# Fitting a nanobody to the helices of a DM13 domain-containing protein

How can a binder cover a surface where acidic, basic and nonpolar side chains sit close together? Burying a nonpolar group can pay, but stripping water from a neighbouring charge is costly unless a partner replaces it. A largely helical site on a DM13 domain-containing protein from Candidatus Peregrinibacteria posed this problem for a 121-residue nanobody.

Target sequence: MKKSSLLLCCTALLLTACGTGMRKQATLEERMANPLFAERYAEEMVDRMVEYAIRKDPLLEDTKKAALIEDARKEWLEKARVARKEQNKGIHGLLISINEDVKGEILYVGNTLYTDTVFDTAPGPNLHFYVTTVPDPRDVEFPDETAVDIGKLDSAYGAQAYAVPTVDDALQYQTAVLWDNDIGRLYGFAQLTK

Starting nanobody: QVQLVESGGRLVQTGGSLRLSCAASGDTSNLRIYGWFRQAPGKEREFVAAIYWNSGRTYYADSVAGRFTISRDNAKNTVALQMNSLKPEDTAIYYCAAPDRGAESLGYFYWGQGTQVTVSS

Here is the predicted structure of the unmutated complex.
């Protein structure tokens, strides 16, 4: 139950619209586990704090509030650095539209594939993410022999995370693919690099 | 090392238009907000306009809102200030500036050398 619960939770995150607590709205802290989301949020926080100085915002006349703003800038700058460092452990790339409109950044680090906040795809009846060793899925009969189905899309929009099976060397899997399993359609793909 | 270089300042007539440009070079990775400031003779330097590099969000001082437009060109790594309906009160040295997001203290800015704008009646 304990180790099986962990595996079931990971499986439930990938398979379950039926997962109970896993479908609750995530907190900011939980969303910050996605390094692409974390960097974007932290960078915006820093930019907002710096903006007060460039505009000479009246808030800076209050020394306590000015100190709070300075402290927030420093804290969130470090959070942005940590998120960037986490991204550097993996490979990433931008989605290329092939037969449907798709956009966004894909990050593959450890055993997880992430989408960024601006991820957006045309929906499909059974749209899935795959990873493959093939640089361009148009050059093969996709799904190719190395392609791994990592799950049905949870959402057409926004920052997400997908568990990737741990049996493969991640450096061999350098292409993320959006493919509809029901209509056999290549939506788009991202070539992932350091 | 960051370098900001303004260009485009000159003499123009009241009601005229002028476009200033600011070229950024060096390691600009910490420069995400660019601003224009101006200093008229005998006055303190004042904020004119700012732009967020990534989003394109803009801010303007009340005195120039509706007449000036700040923009950026990602490919050229430049920031521009389009100034329309110029008034004698717009006469000043115009500076391009950008805060260093990683600096030890809030408000540390890189500054250009300035470009003179003169609006004659």
């Amino acid at each position: 139950m304990k180790k099986s619960s962990l595996l079931l939770c990971c499986t439930a995150l990938l398979l379950t619209a039926c997962g109970t607590g896993m479908r609750k709205q995530a907190t900011l802290e939980e969303r910050m586990a996605n390094p692409l989301f974390a960097e974007r949020y932290a960078e915006e926080m820093v930019d907002r704090m710096v903006e007060y100085a460039i505009r000479k915002d009246p808030l800076l006349e209050d020394t306590k509030k000015a100190a709070l703003i300075e402290d927030a800038r420093k804290e969130w700058l470090e959070k942005a650095r940590v998120a960037r460092k986490e991204q550097n452990k993996g490979i990433h790339g931008l989605l290329i539209s092939i037969n449907e409109d798709v956009k966004g950044e894909i990050l593959y680090v450890g055993n997880t594939l992430y989408t960024d906040t601006v991820f957006d795809t045309a929906p499909g009846p059974n749209l899935h993410f795959y990873v493959t060793t093939v640089p361009d899925p148009r050059d093969v009969e996709f799904p190719d022999e190395t392609a791994v189905d990592i799950g049905k899309l949870d959402s057409a929009y926004g920052a997400q995370a997908y568990a990737v099976p741990t049996v493969d060397d991640a450096l061999q899997y350098q292409t993320a693919v959006l493919w509809d399993n029901d209509i056999g359609r290549l939506y788009g793909f991202a070539q992932l690099t350091k | 090392q960051v370098q900001l270089v303004e260009s485009g300042g000159r003499l123009v007539q009241t009601g005229g238009s002028l476009r200033l440009s600011c070229a950024a070079s060096g390691d600009t990775s910490n420069l995400r907000i660019y601003g224009w400031f101006r200093q008229a003779p005998g006055k303190e330097r004042e904020f004119v306009a700012a732009i967020y590099w990534n989003s394109g969000r803009t801010y303007y001082a009340d005195s120039v809102a509706g007449r000036f437009t700040i923009s950026r060109d990602n490919a050229k790594n430049t920031v521009a200030l389009q100034m329309n309906s110029l008034k004698p009160e717009d006469t000043a040295i115009y500076y391009c500036a950008a805060p260093d997001r990683g600096a030890e203290s809030l408000g540390y800015f890189y500054w250009g050398q300035g470009t003179q704008v003169t609006v004659s009646s």

All structures, and all judgments of whether a swap helped, hurt or preserved binding, came from computation rather than measurement. Numbering runs sequentially along each chain, not by an antibody scheme. Each variant was made from, and compared with, the best design so far, called the parent sequence.

## 1. R32F

R32F, in CDR1, lowered the predicted affinity. The swap traded a positive charge for an aromatic ring, but neither the starting nanobody nor the variant could be placed reliably on the target, so contacts offered no explanation.

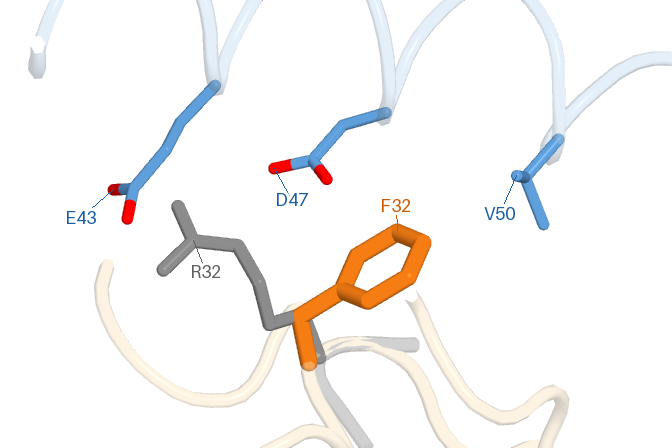
R32F near target Glu43, Asp47 and Val50, with the old side chain gray, the new one orange and target residues blue. The close-ups each come from a single predicted structure, whose polar contacts are dashed; the text goes by what most predictions agree on, which may be fewer bonds.

## 2. R32Y

R32Y also scored below the parent sequence, again without a trustworthy pose. Since both rings fared worse than arginine, the charge may have been useful on this partly acidic surface.

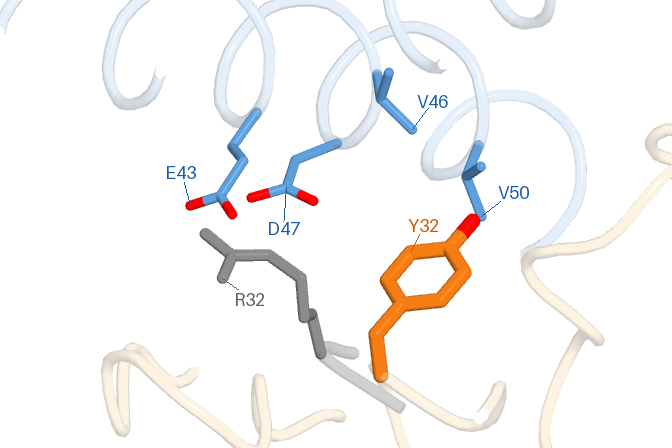
R32Y with target Glu43, Val46, Asp47 and Val50.

## 3. R101P

R101P, in CDR3, left the predicted affinity about level. Proline removed a charge and restricted the backbone, but with the docking still uncertain, the tie said little about this position. Arg101 stayed.

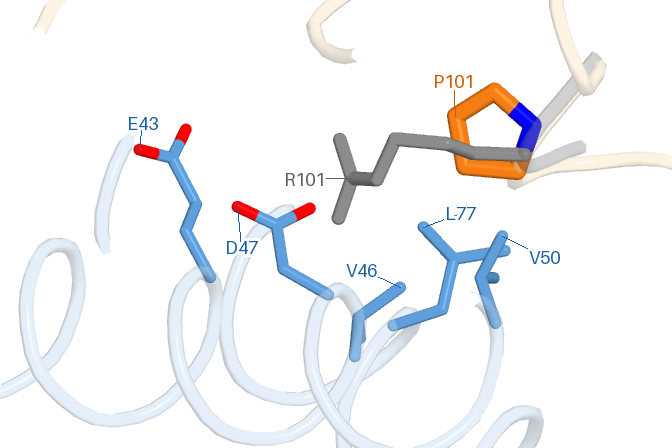
R101P with target Glu43, Val46, Asp47, Val50 and Leu77.

## 4. S105N, L106D and F109Y

Together, S105N, L106D and F109Y gave a poorer predicted binder. They made CDR3 more polar, but no dependable pose emerged and no single swap could be blamed.

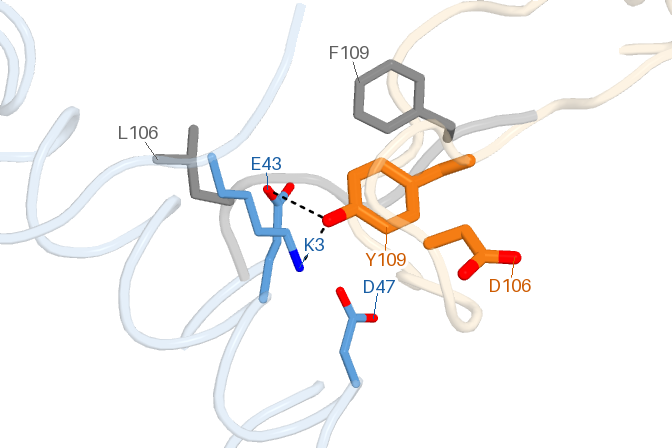
L106D and F109Y with target Lys3, Glu43 and Asp47, the old binder laid onto the new pose.

## 5. Y52F

Y52F, in CDR2, scored about even with the parent sequence and was not kept. Removing the hydroxyl left the binder's placement unresolved.

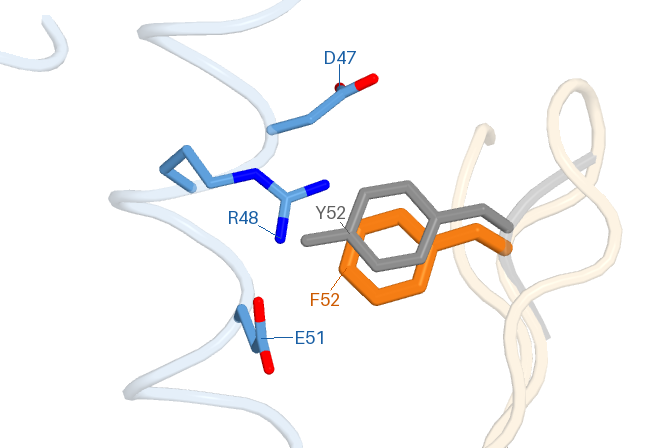
Y52F with target Asp47, Arg48 and Glu51.

## 6. G107L

With G107L, in CDR3, predicted affinity was higher. The complex now had a credible pose, although Leu107 itself made no consistent contact with the target. Replacing a flexible glycine may have narrowed the shapes available to the loop. This variant became the parent sequence.

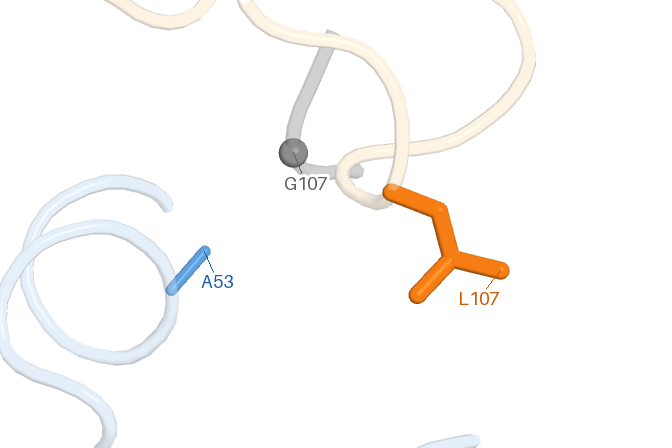
G107L with target Ala53.

## 7. E104K

E104K, in CDR3, was inferior by the score. Glu104 had formed a salt bridge and a backbone hydrogen bond with target Lys74. Reversing the charge plausibly turned attraction into repulsion, and the pose became uncertain.

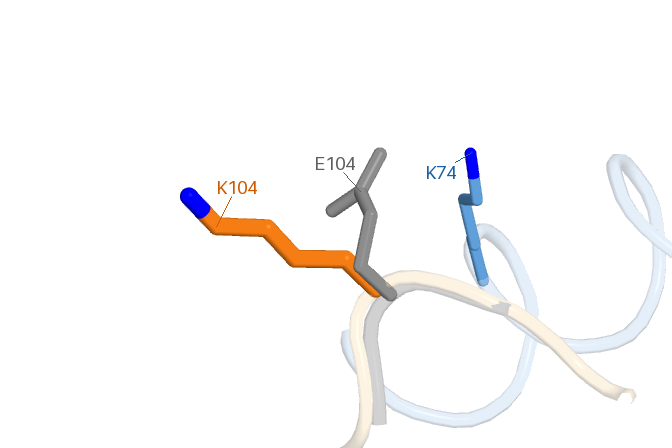
E104K with target Lys74.

## 8. E104V

Predicted affinity was also lower with E104V. Val104 made backbone hydrogen bonds to target Arg73 and Lys74, and binder Tyr52 gained one to the backbone of target Asp47, but the salt bridge was gone. Both swaps at position 104 suggested that an acid suited this basic patch.

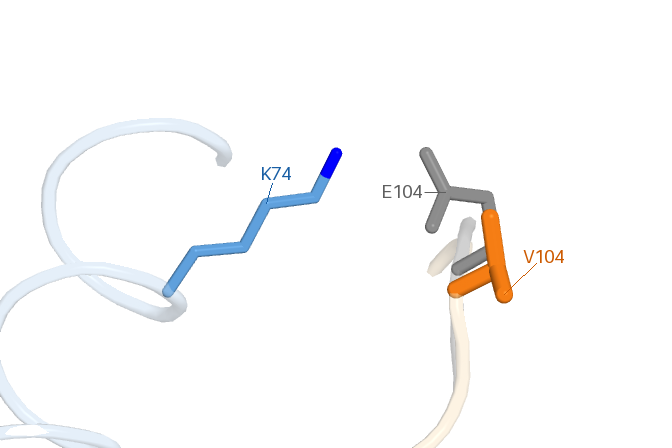
E104V with target Lys74.

## 9. Y52L, S105R and F109A

The combination of Y52L, S105R and F109A scored far below the parent sequence. Tyr52 had rested against target Asp47 and Glu51 and hydrogen-bonded to Arg48 and Glu51. Ser105 had grazed target Glu70 and Arg73, while Phe109 had covered target Ala53 and Ile54. The variant had no reliable pose. Lost hydrogen bonds, lost packing or a new charge near Arg73 could each have contributed.

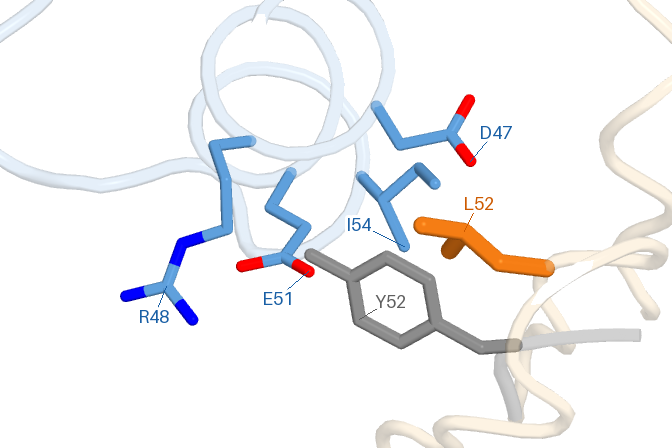
Y52L with target Asp47, Arg48, Glu51 and Ile54.

## 10. Y34F, A103S and L106P

Y34F in CDR1, with A103S and L106P in CDR3, produced a better predicted binder. Position 34 still only brushed target Ile54, and position 103 kept its backbone hydrogen bond to target Arg73.

Leu106 had lain against target Val50, Ala53, Glu70 and Arg73, with a backbone hydrogen bond to Glu70, whereas Pro106 only skimmed the last two. Binder Leu107 now packed against Val50 and Arg73, and Glu104 lost its backbone bond to target Lys74. Proline may have reshaped the loop, though this variant could not separate the three swaps. All were carried forward.

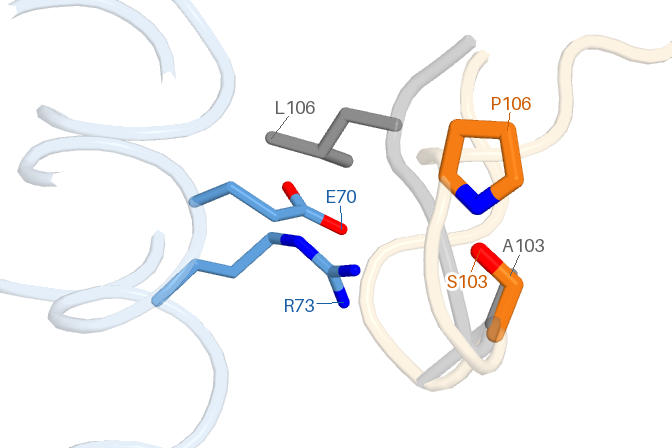
L106P and A103S with target Glu70 and Arg73, the old binder laid onto the new pose.

## 11. Y52F, R101H and L107G

Predicted affinity was far lower with Y52F, R101H and L107G, and the pose was no longer dependable. Arg101 had formed salt bridges with target Glu43 and Asp47, leaned on Val46 and made a backbone hydrogen bond to Arg73. A shorter, mostly neutral histidine would struggle to replace those salt bridges. The other swaps removed the hydroxyl of Tyr52, a likely partner for target Glu51, and the leucine that covered target Val50 and Arg73, so the cause remained ambiguous.

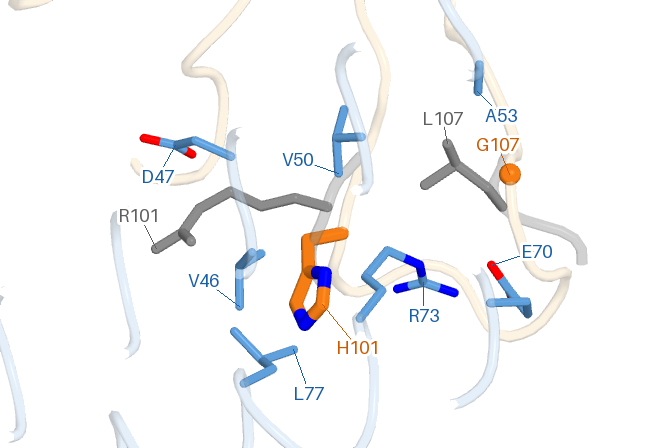
R101H and L107G with target Val46, Asp47, Val50, Ala53, Glu70, Arg73 and Leu77, the variant laid onto the earlier design's pose.

## 12. P106I

P106I made a poorer predicted binder. Ile106 recovered the contacts leucine had made with target Val50, Ala53, Glu70 and Arg73, and binder Glu104 regained its backbone bond to target Lys74. However, binder Leu107 lost its hold on Val50 and Arg73. The two neighbours seemed to compete for one patch, with proline favoring the arrangement in which Leu107 occupied it.

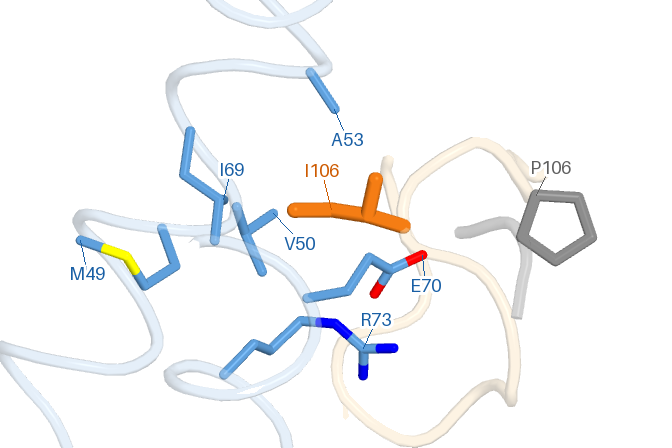
P106I with target Met49, Val50, Ala53, Ile69, Glu70 and Arg73, the old binder laid onto the new pose.

## 13. Y52N

Y52N scored far above the parent sequence. Tyr52 had pressed against target Asp47 and Glu51 while hydrogen-bonding only to Glu51, whereas Asn52 hydrogen-bonded to both. Binder Ile33 gained packing against target Asp47, Arg57 against target Arg48, and Tyr59 a hydrogen bond to target Arg55. Binder Arg45 lost a backbone bond to target Lys56.

A small amide probably suited the two carboxylates better than a bulky ring and let nearby residues settle in. The swap was kept.

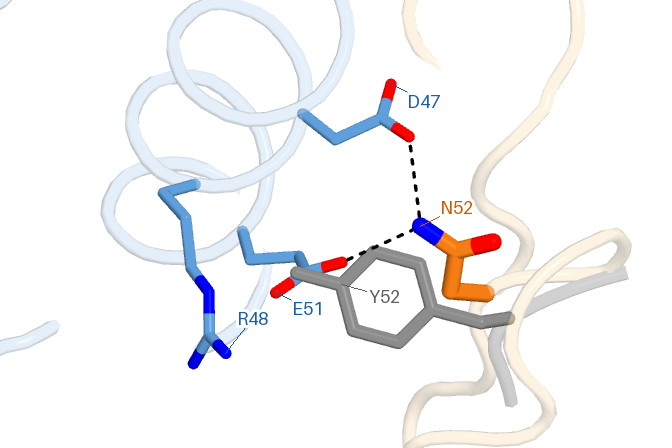
Y52N with target Asp47, Arg48 and Glu51.

## 14. F34Y

Restoring tyrosine with F34Y left predicted affinity essentially unchanged. Either ring made only glancing contact with target Ile54, which suggested that Y34F had contributed little to variant 10. Phe34 remained.

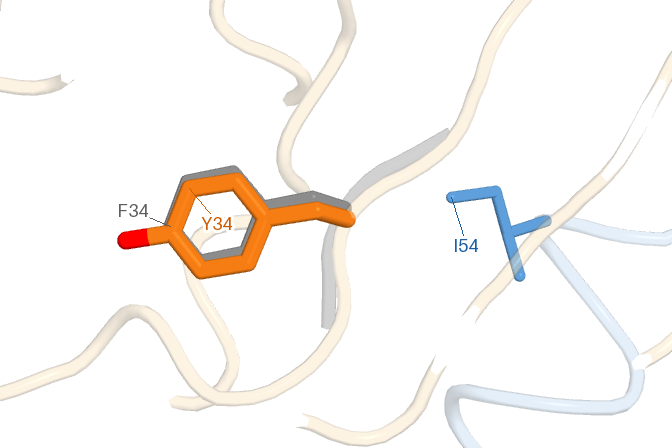
F34Y with target Ile54.

## 15. F109I

F109I was on a par with the parent sequence by the score and was not adopted. Unlike phenylalanine, Ile109 did not consistently reach target Ala53 and Ile54, and binder Ala50 also lost contact with Ile54. A regained salt bridge between binder Glu104 and target Lys74 may have compensated.

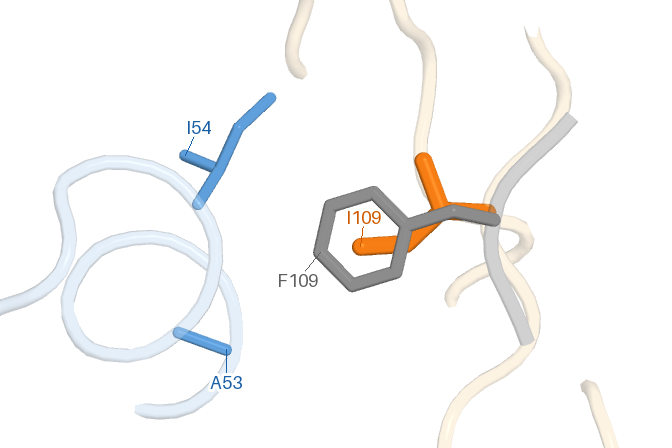
F109I with target Ala53 and Ile54.

## 16. G35S

G35S, in CDR1, scored below the parent sequence. Gly35 had hardly met target Ile54, while Ser35 packed against it. The added contact evidently did not pay, perhaps because it crowded the interface or put a hydroxyl against a nonpolar surface.

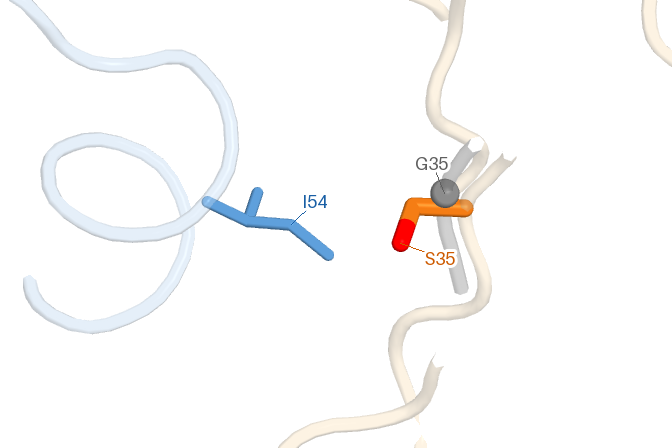
G35S with target Ile54.

## 17. F109L

With F109L, predicted affinity held about steady, and Phe109 was retained. Leu109 lost the ring's contact with target Ala53 and Ile54, and binder Glu104 lost a backbone hydrogen bond to target Arg73. With no evident compensation this time, the simpler reading of both ties was that the ring's packing was dispensable.

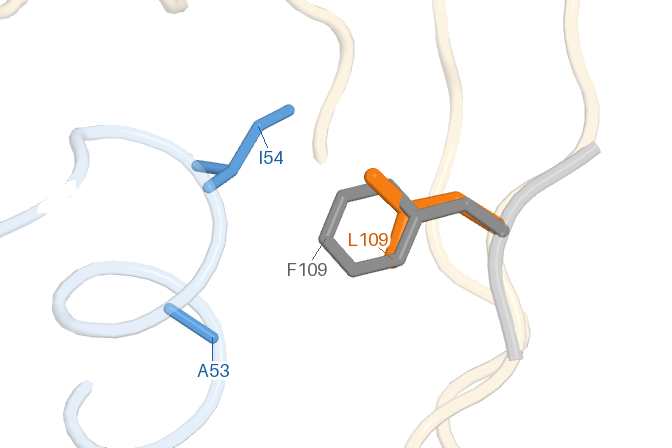
F109L with target Ala53 and Ile54.

## 18. R101K, S103Y and F109K

R101K, S103Y and F109K together gave a far poorer predicted binder, and the pose shifted. Lys101 kept the charge but none of arginine's contacts, including the salt bridges to target Glu43 and Asp47. Tyr103 lay against target Val46 and Val50 instead of making a backbone bond to Arg73, and Lys109 left target Ala53 and Ile54.

Binder Arg32 and Leu107 gained packing against target Glu43 and Ile54 respectively, but Ile33 lost target Asp47, and Phe37 lost target Ile54 and Lys56. The rearrangement could not be pinned on one swap.

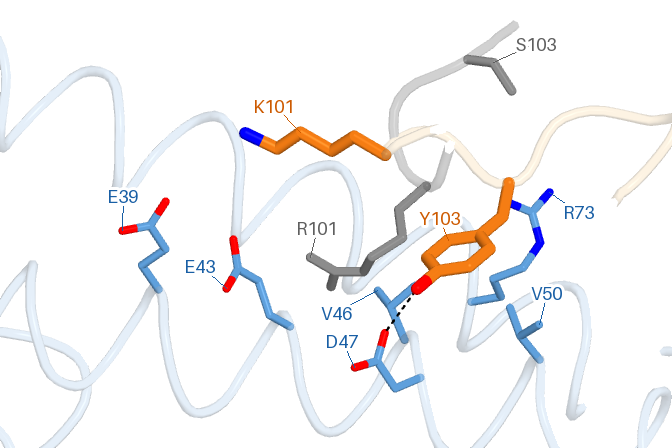
R101K and S103Y with target Glu39, Glu43, Val46, Asp47, Val50 and Arg73, the old binder laid onto the new pose.

## What the predictions favor

The best design was variant 13, carrying Y34F, Y52N, A103S, L106P and G107L. It scored far above the starting nanobody and had a confidently modelled interface.

Final nanobody: QVQLVESGGRLVQTGGSLRLSCAASGDTSNLRIFGWFRQAPGKEREFVAAINWNSGRTYYADSVAGRFTISRDNAKNTVALQMNSLKPEDTAIYYCAAPDRGSESPLYFYWGQGTQVTVSS

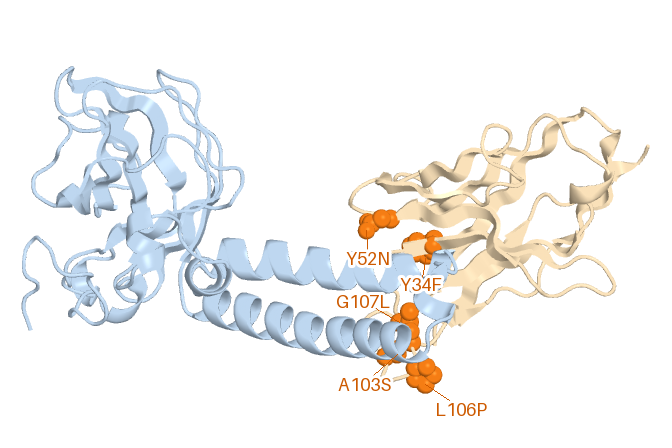
The final complex, with the target pale blue, the binder pale orange and side chains that differ from the start as orange spheres.

The predictions favor positive charges and hydrogen-bond donors opposite the target's acids. Binder Arg32 paired with target Asp47, Arg101 with Glu43 and Asp47, and Arg57 with Glu44 and Glu51, despite lying near target Arg48. A small amide at binder position 52, bonding to Asp47 and Glu51, gave the largest gain from a single swap, and Tyr59 added hydrogen bonds to target Glu51 and Arg55.

Target Val50 and Ile54 call for nonpolar cover, supplied by binder Ile33, Pro99 and Leu107 and by framework Phe37, Phe47 and Ala50. In CDR3, the favored arrangement was proline at 106 followed by leucine at 107, with residues 101, 103 and 104 making backbone bonds to target Arg73 and Ser105 bonding to target Glu70 and Lys74. Glutamate was preferred at 104, although its salt bridge was absent from the final model.

Binder position 34 tolerated either ring, and 109 tolerated isoleucine or leucine. The predictions argue against aromatics at 32, lysine or valine at 104, serine at 35, and a side chain at 106 that displaces Leu107.